Target, dynactin subunit 5 from Saccharomycodes ludwigii: MEKGKKKDIDINRAKWIETNNGNRISIEAIIKVPENILIKGRCCFHPNCKILTINDKNDGKHQGNQISMGEVVILAEDCALLCKSDNDSVQNKHIMKLGSFIYIGEGTELSNVLKLHDRIIVGKNCKIPNNCEVGSVVIIQDGIKLPNHYKIPSYSKVVGNHGKGTSGVTEDFVIQQLEPCFYALIENWCMQLYVGVPISIVQNEMGSYGVYV

Starting antibody Fv: VH: DVQLQESGPSLVKPSQTLSLTCSVTGDSITYTLSSWIRKFPGNRLEYMGYVFVENVTDYNPSLKSRISITRDTSKNQYYLDLNSVTTEDTATYYCANNPLQYWGQGTLVTVSA VL: DIVLTQSPATLSVTPGNSVSLSCRASQSVGDLLHWYQQKSHESPRLLIKYANELESGIPSRFRGRGRGTRFRLSINSVETEDFGMYFCQQSLNDILTFGGGTKLEIK

Co-folded model of the target and the binder:
């Protein structure tokens, strides 16, 4: 009803926590079993993004699945990283690894992904499922659903076939090659997104941490 | 599959702003490196610059004070504005993507009184 | 800025003969050097990418070679359709540059 309007009016009162390593985490981010989540630094988790590690067998807190991230991983609003245990692993855990300079767009879901390397843009409302691997310097357009176990080579753009007039998720896509200049372009954009986190964080450049109004 | 088409005026007066549109089909420009190139009458090619996402641009230093490349993802179009033109800006203007994988047909723009 | 110098500026050849065009970079570009053909009233067409990789659909009479600062484009047994402008282009920097071009014309 009025929640969206109250949220809009309260634009300068978003609450963020900054860790010692420069991670900027919205208080509205949803993190389950945080001891299973390893973050190097300068990552940014927007409101209502989800980072969930779930063990089906034990629901164990710190011996379950693990998600690790490098630097400058930007999780947009409402995206989800889901690491759910498959019941037949040797140590009963799945490890999702994300490199550095990665943007995950609004509403995108990563489920039991094997690895995202470095310098990756994943658009809005994508689905990247079990054991997918994404190389370095990759762009995945909005609305792409990869098959399980799919591998995207480095320097690739994944382009969906939207000529049928749909803006929904598509499994019909092609791979185009990216030029070397995208190495720096993706990194620079991820840094701009990190620096551009709301004005309240800029007000605390003096090294103070806490809730920003 | 990917097609680019330039549109805009073919004649511009000196000191005015040259404004061109590139219309793109077959690919979204949201995460596309969108470029402008021009060819002068002596067959010299000049890469003018690009826009990538909304806040990442870079321009040829020879044009940096006069050029702006912008876009509208809802229309899948991007734009060239070149200010304070002179007769030396007479050229065929091309749009191209990623950054030179796909080219438009080009449009001749003449700058004269 | 990386300057690409092409030579000769104009090359006159009888169809059936072979030619070689030069491109020199002001600094090393590794293999990030590409060759384009442009005929009158057409957009540039990619011929060779990454110094020596033939683009799909381009006749095998075109051959690229080189690395670093010195590059050549060879055309074996020139055909009448090959006349036009040839440009080298570097992609090391995000602001790309082109050579001044070589005009291939009928002798």
């Amino acid at each position: 009803m009025e929640k969206g309007k109250k949220k809009d009016i309260d634009i300068n009162r978003a609450k963020w926590i900054e860790t010692n390593n420069g991670n900027r985490i919205s208080i509205e981010a949803i993190i389950k079993v945080p001891e299973n989540i390893l973050i190097k630094g300068r990552c940014c988790f927007h409101p209502n993004c989800k980072i969930l590690t779930i063990n089906d067998k034990n629901d164990g807190k710190h011996q379950g699945n693990q998600i690790s991230m490098g630097e400058v991983v930007i999780l947009a609003e409402d995206c989800a990283l889901l690491c759910k245990s498959d019941n037949d692993s040797v140590q009963n855990k799945h490890i999702m690894k994300l490199g550095s300079f990665i943007y995950i767009g609004e509403g995108t879901e990563l489920s039991n992904v094997l690895k995202l390397h470095d310098r990756i843009i994943v658009g809005k409302n994508c689905k990247i499922p079990n054991n997918c691997e994404v190389g370095s310097v990759v762009i995945i357009q909005d609305g792409i659903k990869l098959p399980n176990h799919y591998k995207i080579p480095s320097y690739s753009k994944v382009v969906g076939n939207h000529g049928k007039g749909t803006s929904g998720v598509t499994e019909d896509f092609v791979i185009q090659q990216l030029e070397p200049c995208f190495y720096a372009l993706i990194e620079n954009w991820c840094m701009q997104l990190y620096v551009g986190v709301p004005i309240s964080i800029v007000q605390n450049e003096m090294g103070s941490y806490g809730v920003y109004v | 599959d990917v097609q680019l088409q330039e549109s805009g005026p073919s004649l511009v007066k000196p000191s005015q702003t040259l404004s061109l549109t590139c219309s793109v089909t077959g690919d979204s420009i949201t995460y596309t490196l969108s470029s402008w190139i021009r060819k002068f009458p002596g067959n010299r090619l000049e890469y003018m610059g690009y826009v990538f996402v909304e806040n990442v641009t870079d321009y040829n230093p020879s044009l940096k004070s006069r050029i702006s490349i912008t876009r509208d993802t809802s229309k899948n179009q991007y734009y060239l504005d070149l200010n304070s033109v002179t007769t030396e800006d007479t050229a065929t203007y091309y749009c191209a993507n990623n950054p030179l994988q796909y080219w438009g047909q080009g449009t001749l723009v003449t700058v004269s009184a | 800025d990386i300057v690409l110098t092409q030579s000769p500026a104009t090359l006159s050849v009888t169809p059936g003969n072979s030619v070689s065009l030069s491109c020199r970079a002001s600094q090393s570009v590794g293999d990030l050097l590409h060759w384009y053909q442009q005929k009158s009233h057409e957009s540039p067409r990619l011929l060779i990418k990454y110094a020596n990789e033939l683009e799909s659909g381009i006749p095998s009479r075109f051959r690229g070679r080189g690395r670093g600062t010195r590059f050549r484009l060879s055309i074996n047994s020139v055909e009448t359709e090959d006349f036009g402008m040839y440009f080298c282009q570097q992609s090391l920097n995000d602001i790309l540059t082109f050579g001044g071009g070589t005009k291939l014309e009928i002798k």

The site combines a hydrophobic surface, formed by the strand residues I121 and I139 and the helical F182, L185 and W189, with a polar border that includes Q141, D142, K157 and E179. Binder residues carry H: or L: for the heavy or light chain, target residues have no prefix, and numbering is sequential along each chain. All structures and outcomes are computed rather than measured.

The first mutant is H:L33→V + H:Y102→L. H:L33 rests against F182 and L185, and H:Y102 hydrogen-bonds to Q176. Predicted binding is worse than that of the starting design. Valine reaches F182 but not L185, and H:L102 has no stable partner. Either loss could be responsible.

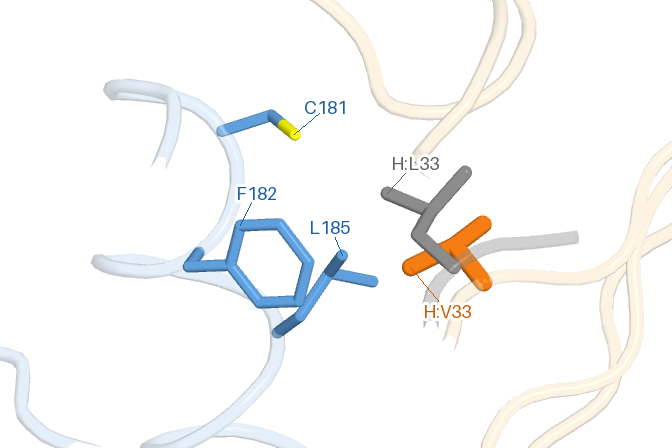
H:L33→V near C181, F182 and L185, with the old side chain gray, the new one orange and target residues blue. Each close-up shows one of several predicted models, with close polar atoms joined by dashes; a bond that most other predictions lack is treated as absent in the text.

H:Y31→H replaces a CDR-H1 tyrosine that lies against I121, G123, I139 and W189 and hydrogen-bonds to D142. Computationally, this mutant binds far less favorably than the starting design, and it cannot be placed reliably. The smaller, more polar histidine probably cannot both cover the hydrophobic surface and reach D142.

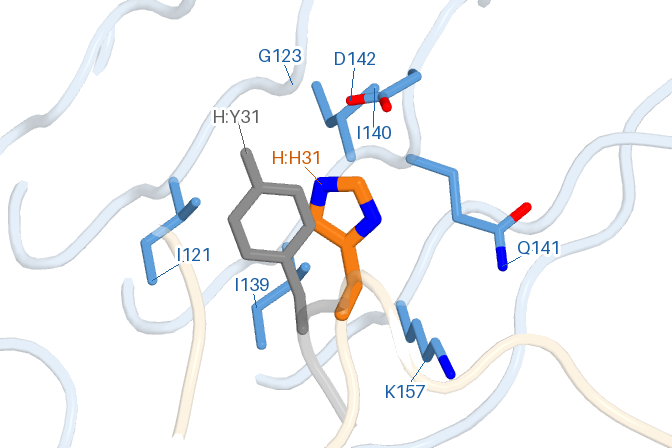
H:Y31→H among I121, G123, I139 and D142.

H:V56→F alters a CDR-H2 valine that contacts only W189. The mutant is predicted to bind more strongly than the starting design and becomes the best design so far. The ring spans L185, N188, W189 and Q192, likely burying helix surface beyond valine's reach. H:F52 also trades F182 for W189, and H:Y102 loses its bond to Q176.

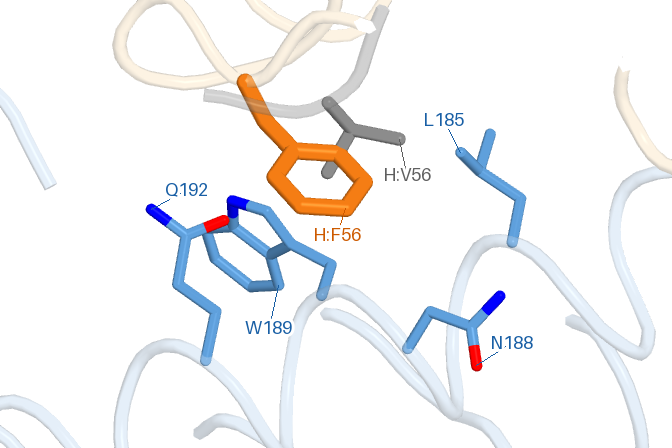
H:V56→F beside L185, N188, W189 and Q192.

H:Y31→F + H:F52→Y removes the hydroxyl that can bond to D142 and adds one to a ring lying against I121, I139, L185 and W189. Modelled binding is far worse than that of the best design so far, with no dependable placement. A lost hydrogen bond and a polar group in hydrophobic surroundings are both plausible causes.

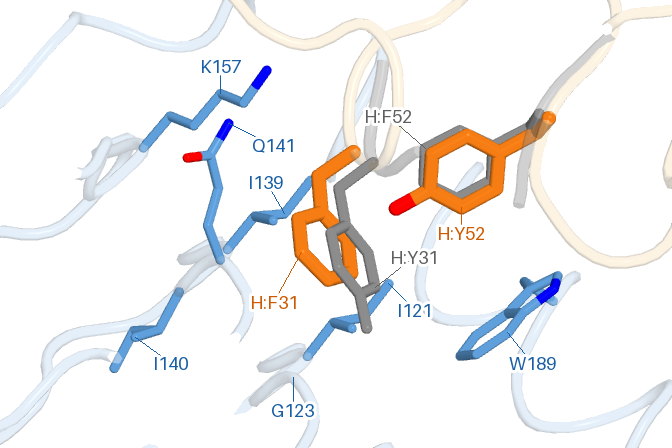
H:Y31→F + H:F52→Y, overlaid on the earlier pose, near I121, I139, Q141 and W189.

In H:E54→W + H:P99→K, the glutamate has no lasting contact, while the CDR-H3 proline sits against E179 and C181. Computationally, the mutant compares very unfavorably with the best design so far. Its position on the target is uncertain, so contacts cannot explain the result, although both new side chains need more room.

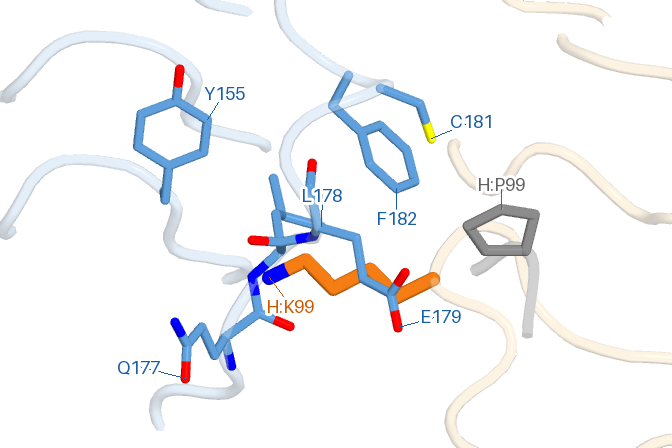
H:P99→K, overlaid on the earlier pose, near E179, C181 and F182.

H:D27→V + H:T32→I changes an aspartate that hydrogen-bonds to Q141 and forms a salt bridge with K157, and a threonine that hydrogen-bonds to K157. The mutant is expected to bind much less strongly than the best design so far. No reliable complex emerges, possibly because these aliphatic side chains leave the polar border without partners.

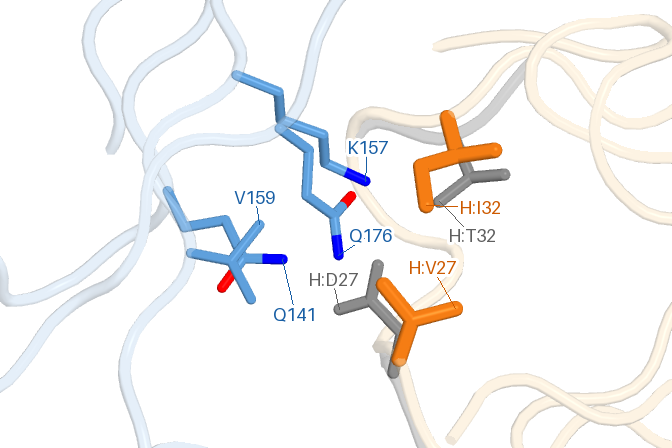
H:D27→V + H:T32→I, overlaid on the earlier pose, near Q141, K157 and V159.

H:N98→D + L:L32→V involves residues that touch F182 and P180, respectively. Predicted binding is better than that of the best design so far, and both mutations are kept. Those contacts persist, and H:D98 takes over the K157 salt bridge from H:D27. The H:Y31 backbone also bonds to K157, and L:H34 to E179. Charge pairing from position 98 is a plausible contributor, though the two mutations are not separated here.

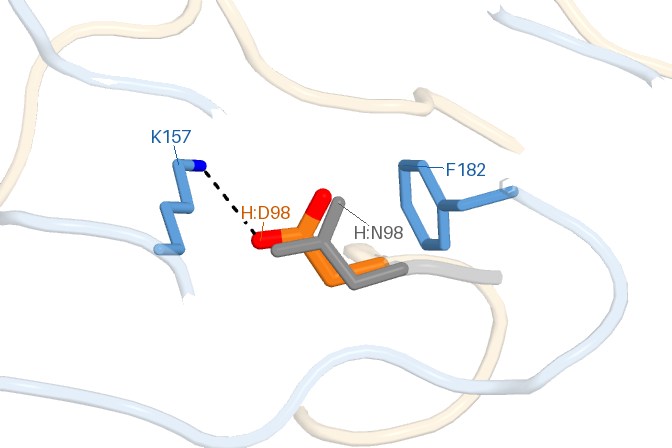
H:N98→D beside K157 and F182.

L:N93→T + L:D94→P alters neighbors in CDR-L3 that both graze C181, with the aspartate also brushing N188. Computationally, the mutant binds more favorably than the best design so far and replaces it. L:T93 remains peripheral, whereas L:P94 settles against A184 and L185. L:Y50 gains a hydrogen bond to E179, and H:D98 leaves F182. A nonpolar ring probably suits this helix face better than a carboxylate, but the gain belongs to the pair.

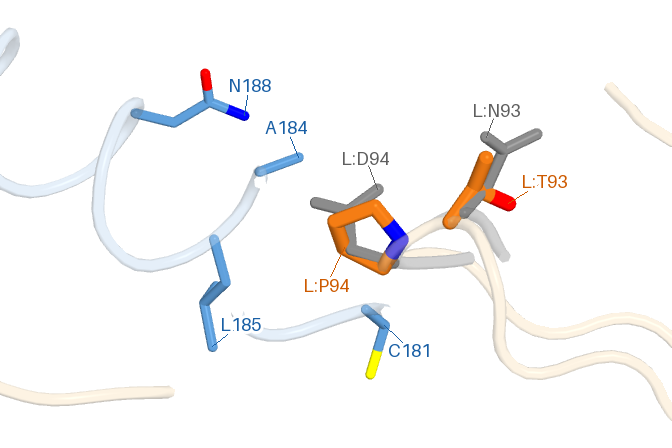
L:N93→T + L:D94→P near C181, A184, L185 and N188.

H:D27→Y + H:D98→P replaces the aspartates that engage Q141 and K157, respectively. The mutant is predicted to bind less strongly than the best design so far. Neither new residue holds a contact, and H:T32 loses its bond to K157, which suggests a weakened polar network.

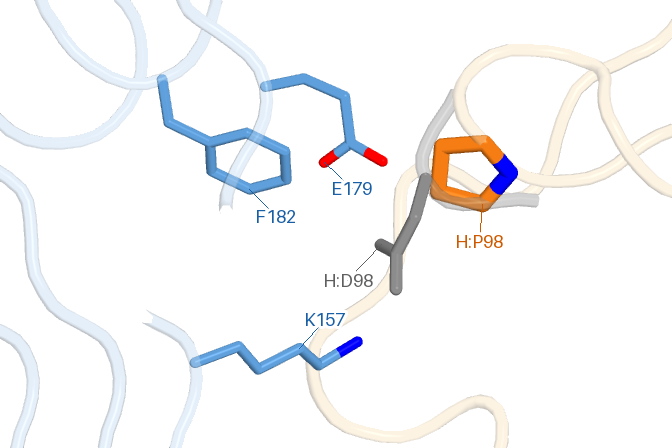
H:D98→P near K157, E179 and F182.

H:V53→Y enlarges a residue that touches W189 and bonds to it through the backbone. Modelled binding is worse than that of the best design so far. Tyrosine keeps both interactions and adds the target's Y103, while L:H34 loses packing against E179. The contacts do not clearly explain the decline.

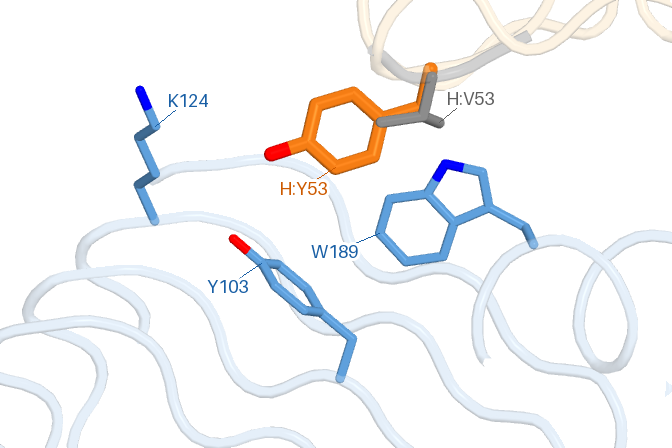
H:V53→Y near Y103, K124 and W189.

In H:E54→G + L:L92→Q, the glutamate only brushes W189 and the leucine only brushes P180 and C181. Computationally, the mutant binds comparably to the best design so far and is not carried forward. Glycine has no stable contact and glutamine stays as marginal as leucine, so both positions appear to contribute little.

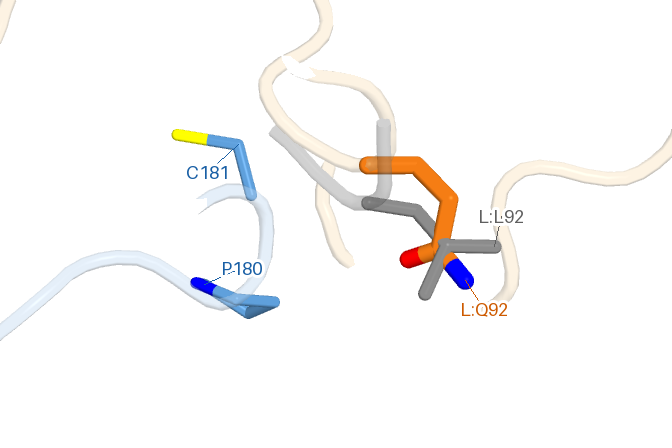
L:L92→Q beside P180 and C181.

H:F52→L + L:L92→W changes the ring that contacts I121, I139, L185 and W189, along with the leucine at the edge of P180 and C181. The mutant is expected to bind far less strongly than the best design so far. H:L52 merely grazes L185, and L:W92 grazes C181. Losing the aromatic link between strands and helix is the likelier cause, although a cost from tryptophan cannot be excluded.

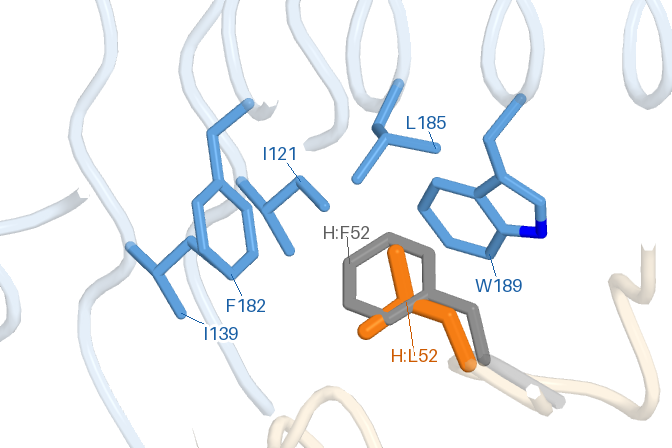
H:F52→L among I121, I139, F182, L185 and W189.

H:Y50→A + H:Q101→D alters a tyrosine resting on L185 and a glutamine in faint contact with Q176. Predicted binding is worse than that of the best design so far. Alanine no longer reaches the target, H:F56 also leaves L185, and H:D101 lies close to E179. Reduced packing and repulsion between carboxylates may both contribute.

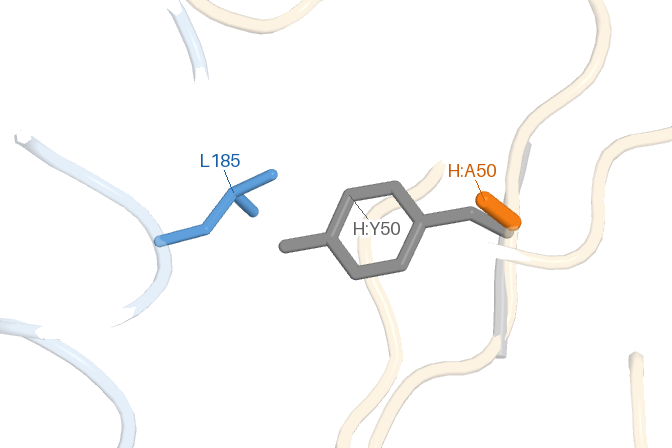
H:Y50→A beside L185.

H:Y31→R + H:Y50→L replaces the tyrosine that covers I121, G123 and I139 and bonds to D142, and the one on L185. Computationally, the mutant binds less favorably than the best design so far. The pose shifts: arginine keeps the backbone bond to K157 but turns to V159, H162 and the G160 backbone, while leucine only skims F182. H:D27 and H:T32 lose their hydrogen bonds. The new contacts apparently do not make up for the old.

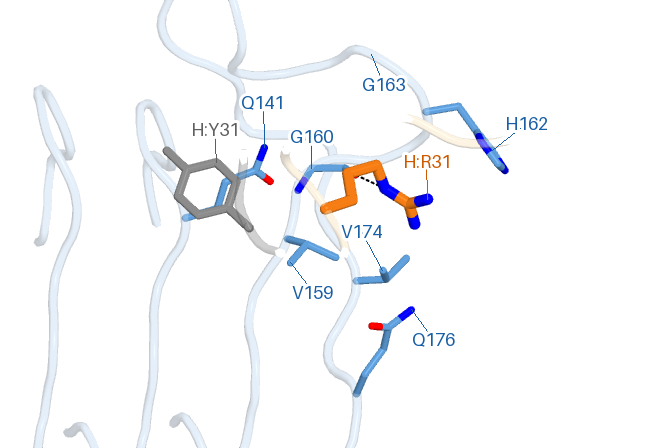
H:Y31→R, with the old binder overlaid on the new pose, near V159, G160 and H162.

H:D98→G removes the side chain that forms the salt bridge with K157. The mutant is predicted to bind less strongly than the best design so far. Glycine only brushes E179, and the bonds from H:D27 to Q141 and from the H:Y31 backbone to K157 disappear. This single mutation suggests that the aspartate helps organize the polar border, although added loop flexibility may also matter.

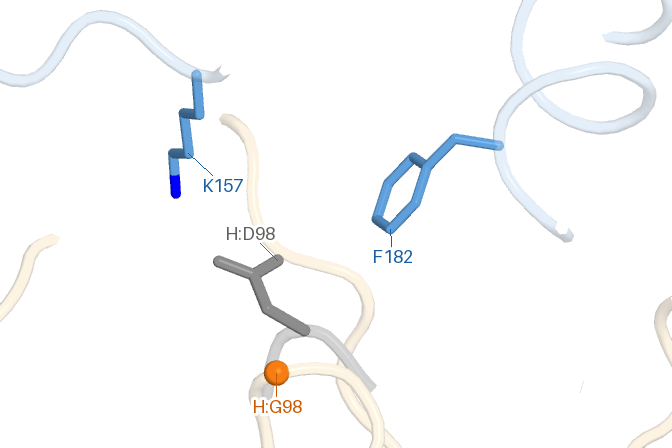
H:D98→G near K157 and F182.

H:T30→Q + H:D98→W changes a threonine at the fringe of D142 and the same salt-bridging aspartate. Modelled binding is worse than that of the best design so far. Glutamine remains marginal, tryptophan lies loosely along K157, Q176, Q177 and L178, and both H:Y31 and H:T32 lose their bonds to K157. Bulk seems to be no substitute for charge here.

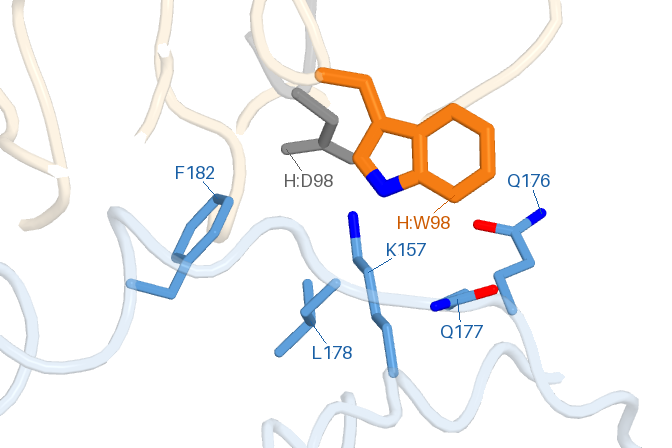
H:D98→W near K157, Q176, Q177 and L178.

H:P99→T replaces the proline lying against E179 and C181. Computationally, the mutant compares unfavorably with the best design so far. Threonine only grazes Q177 and E179, and L:P94 loses L185, although the light chain gains hydrogen bonds to Q177 and E179. Proline probably supplies both a close fit and a constrained loop shape.

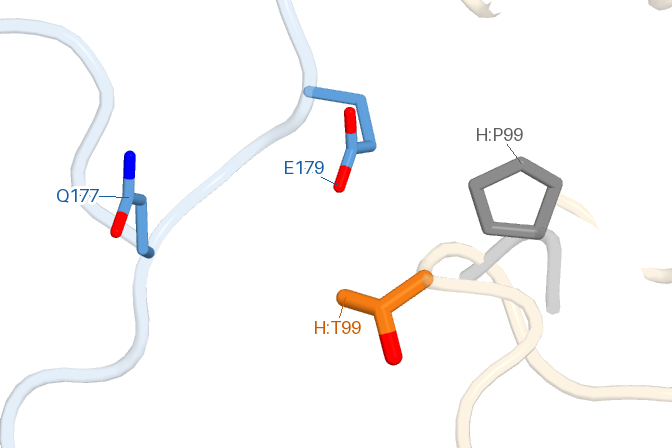
H:P99→T, with the old binder overlaid on the new pose, near Q177 and E179.

The best design overall carries H:V56→F + H:N98→D + L:L32→V + L:N93→T + L:D94→P. It is predicted to bind far better than the starting design, with a confidently modelled interface.

Final design: VH: DVQLQESGPSLVKPSQTLSLTCSVTGDSITYTLSSWIRKFPGNRLEYMGYVFVENFTDYNPSLKSRISITRDTSKNQYYLDLNSVTTEDTATYYCANDPLQYWGQGTLVTVSA VL: DIVLTQSPATLSVTPGNSVSLSCRASQSVGDVLHWYQQKSHESPRLLIKYANELESGIPSRFRGRGRGTRFRLSINSVETEDFGMYFCQQSLTPILTFGGGTKLEIK

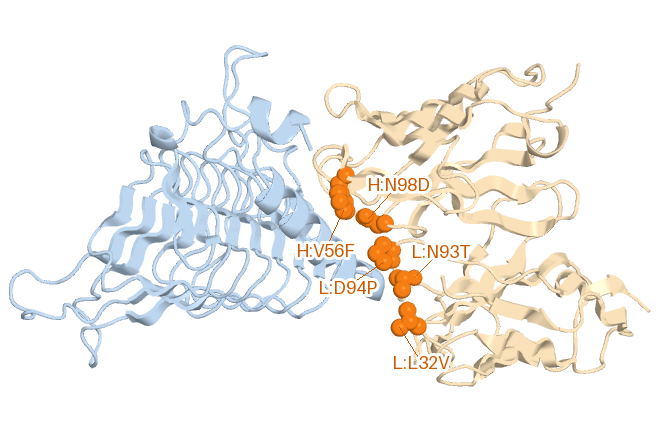
The final complex, with the target pale blue, the binder pale orange and the side chains that differ from the start as orange spheres.

For this target, the predictions favor aromatic coverage of the hydrophobic surface: tyrosine at H:31 to cover I121 and I139 while bonding to D142, phenylalanine at H:52 between strands and helix, and phenylalanine at H:56 along the helix. H:L33, H:Y50 and L:P94 add nonpolar contact around L185. At the polar border they favor aspartate at H:98 opposite K157, hydrogen bonding from H:D27 and H:T32, and proline at H:99, with L:H34 and L:Y50 bonding to E179. The evidence is most direct for H:31, H:56, H:98 and H:99, which are each changed alone. The predictions disfavor smaller side chains on the hydrophobic surface, loss of the partners of K157, tyrosine in place of H:V53 and, more tentatively, an added negative charge near E179.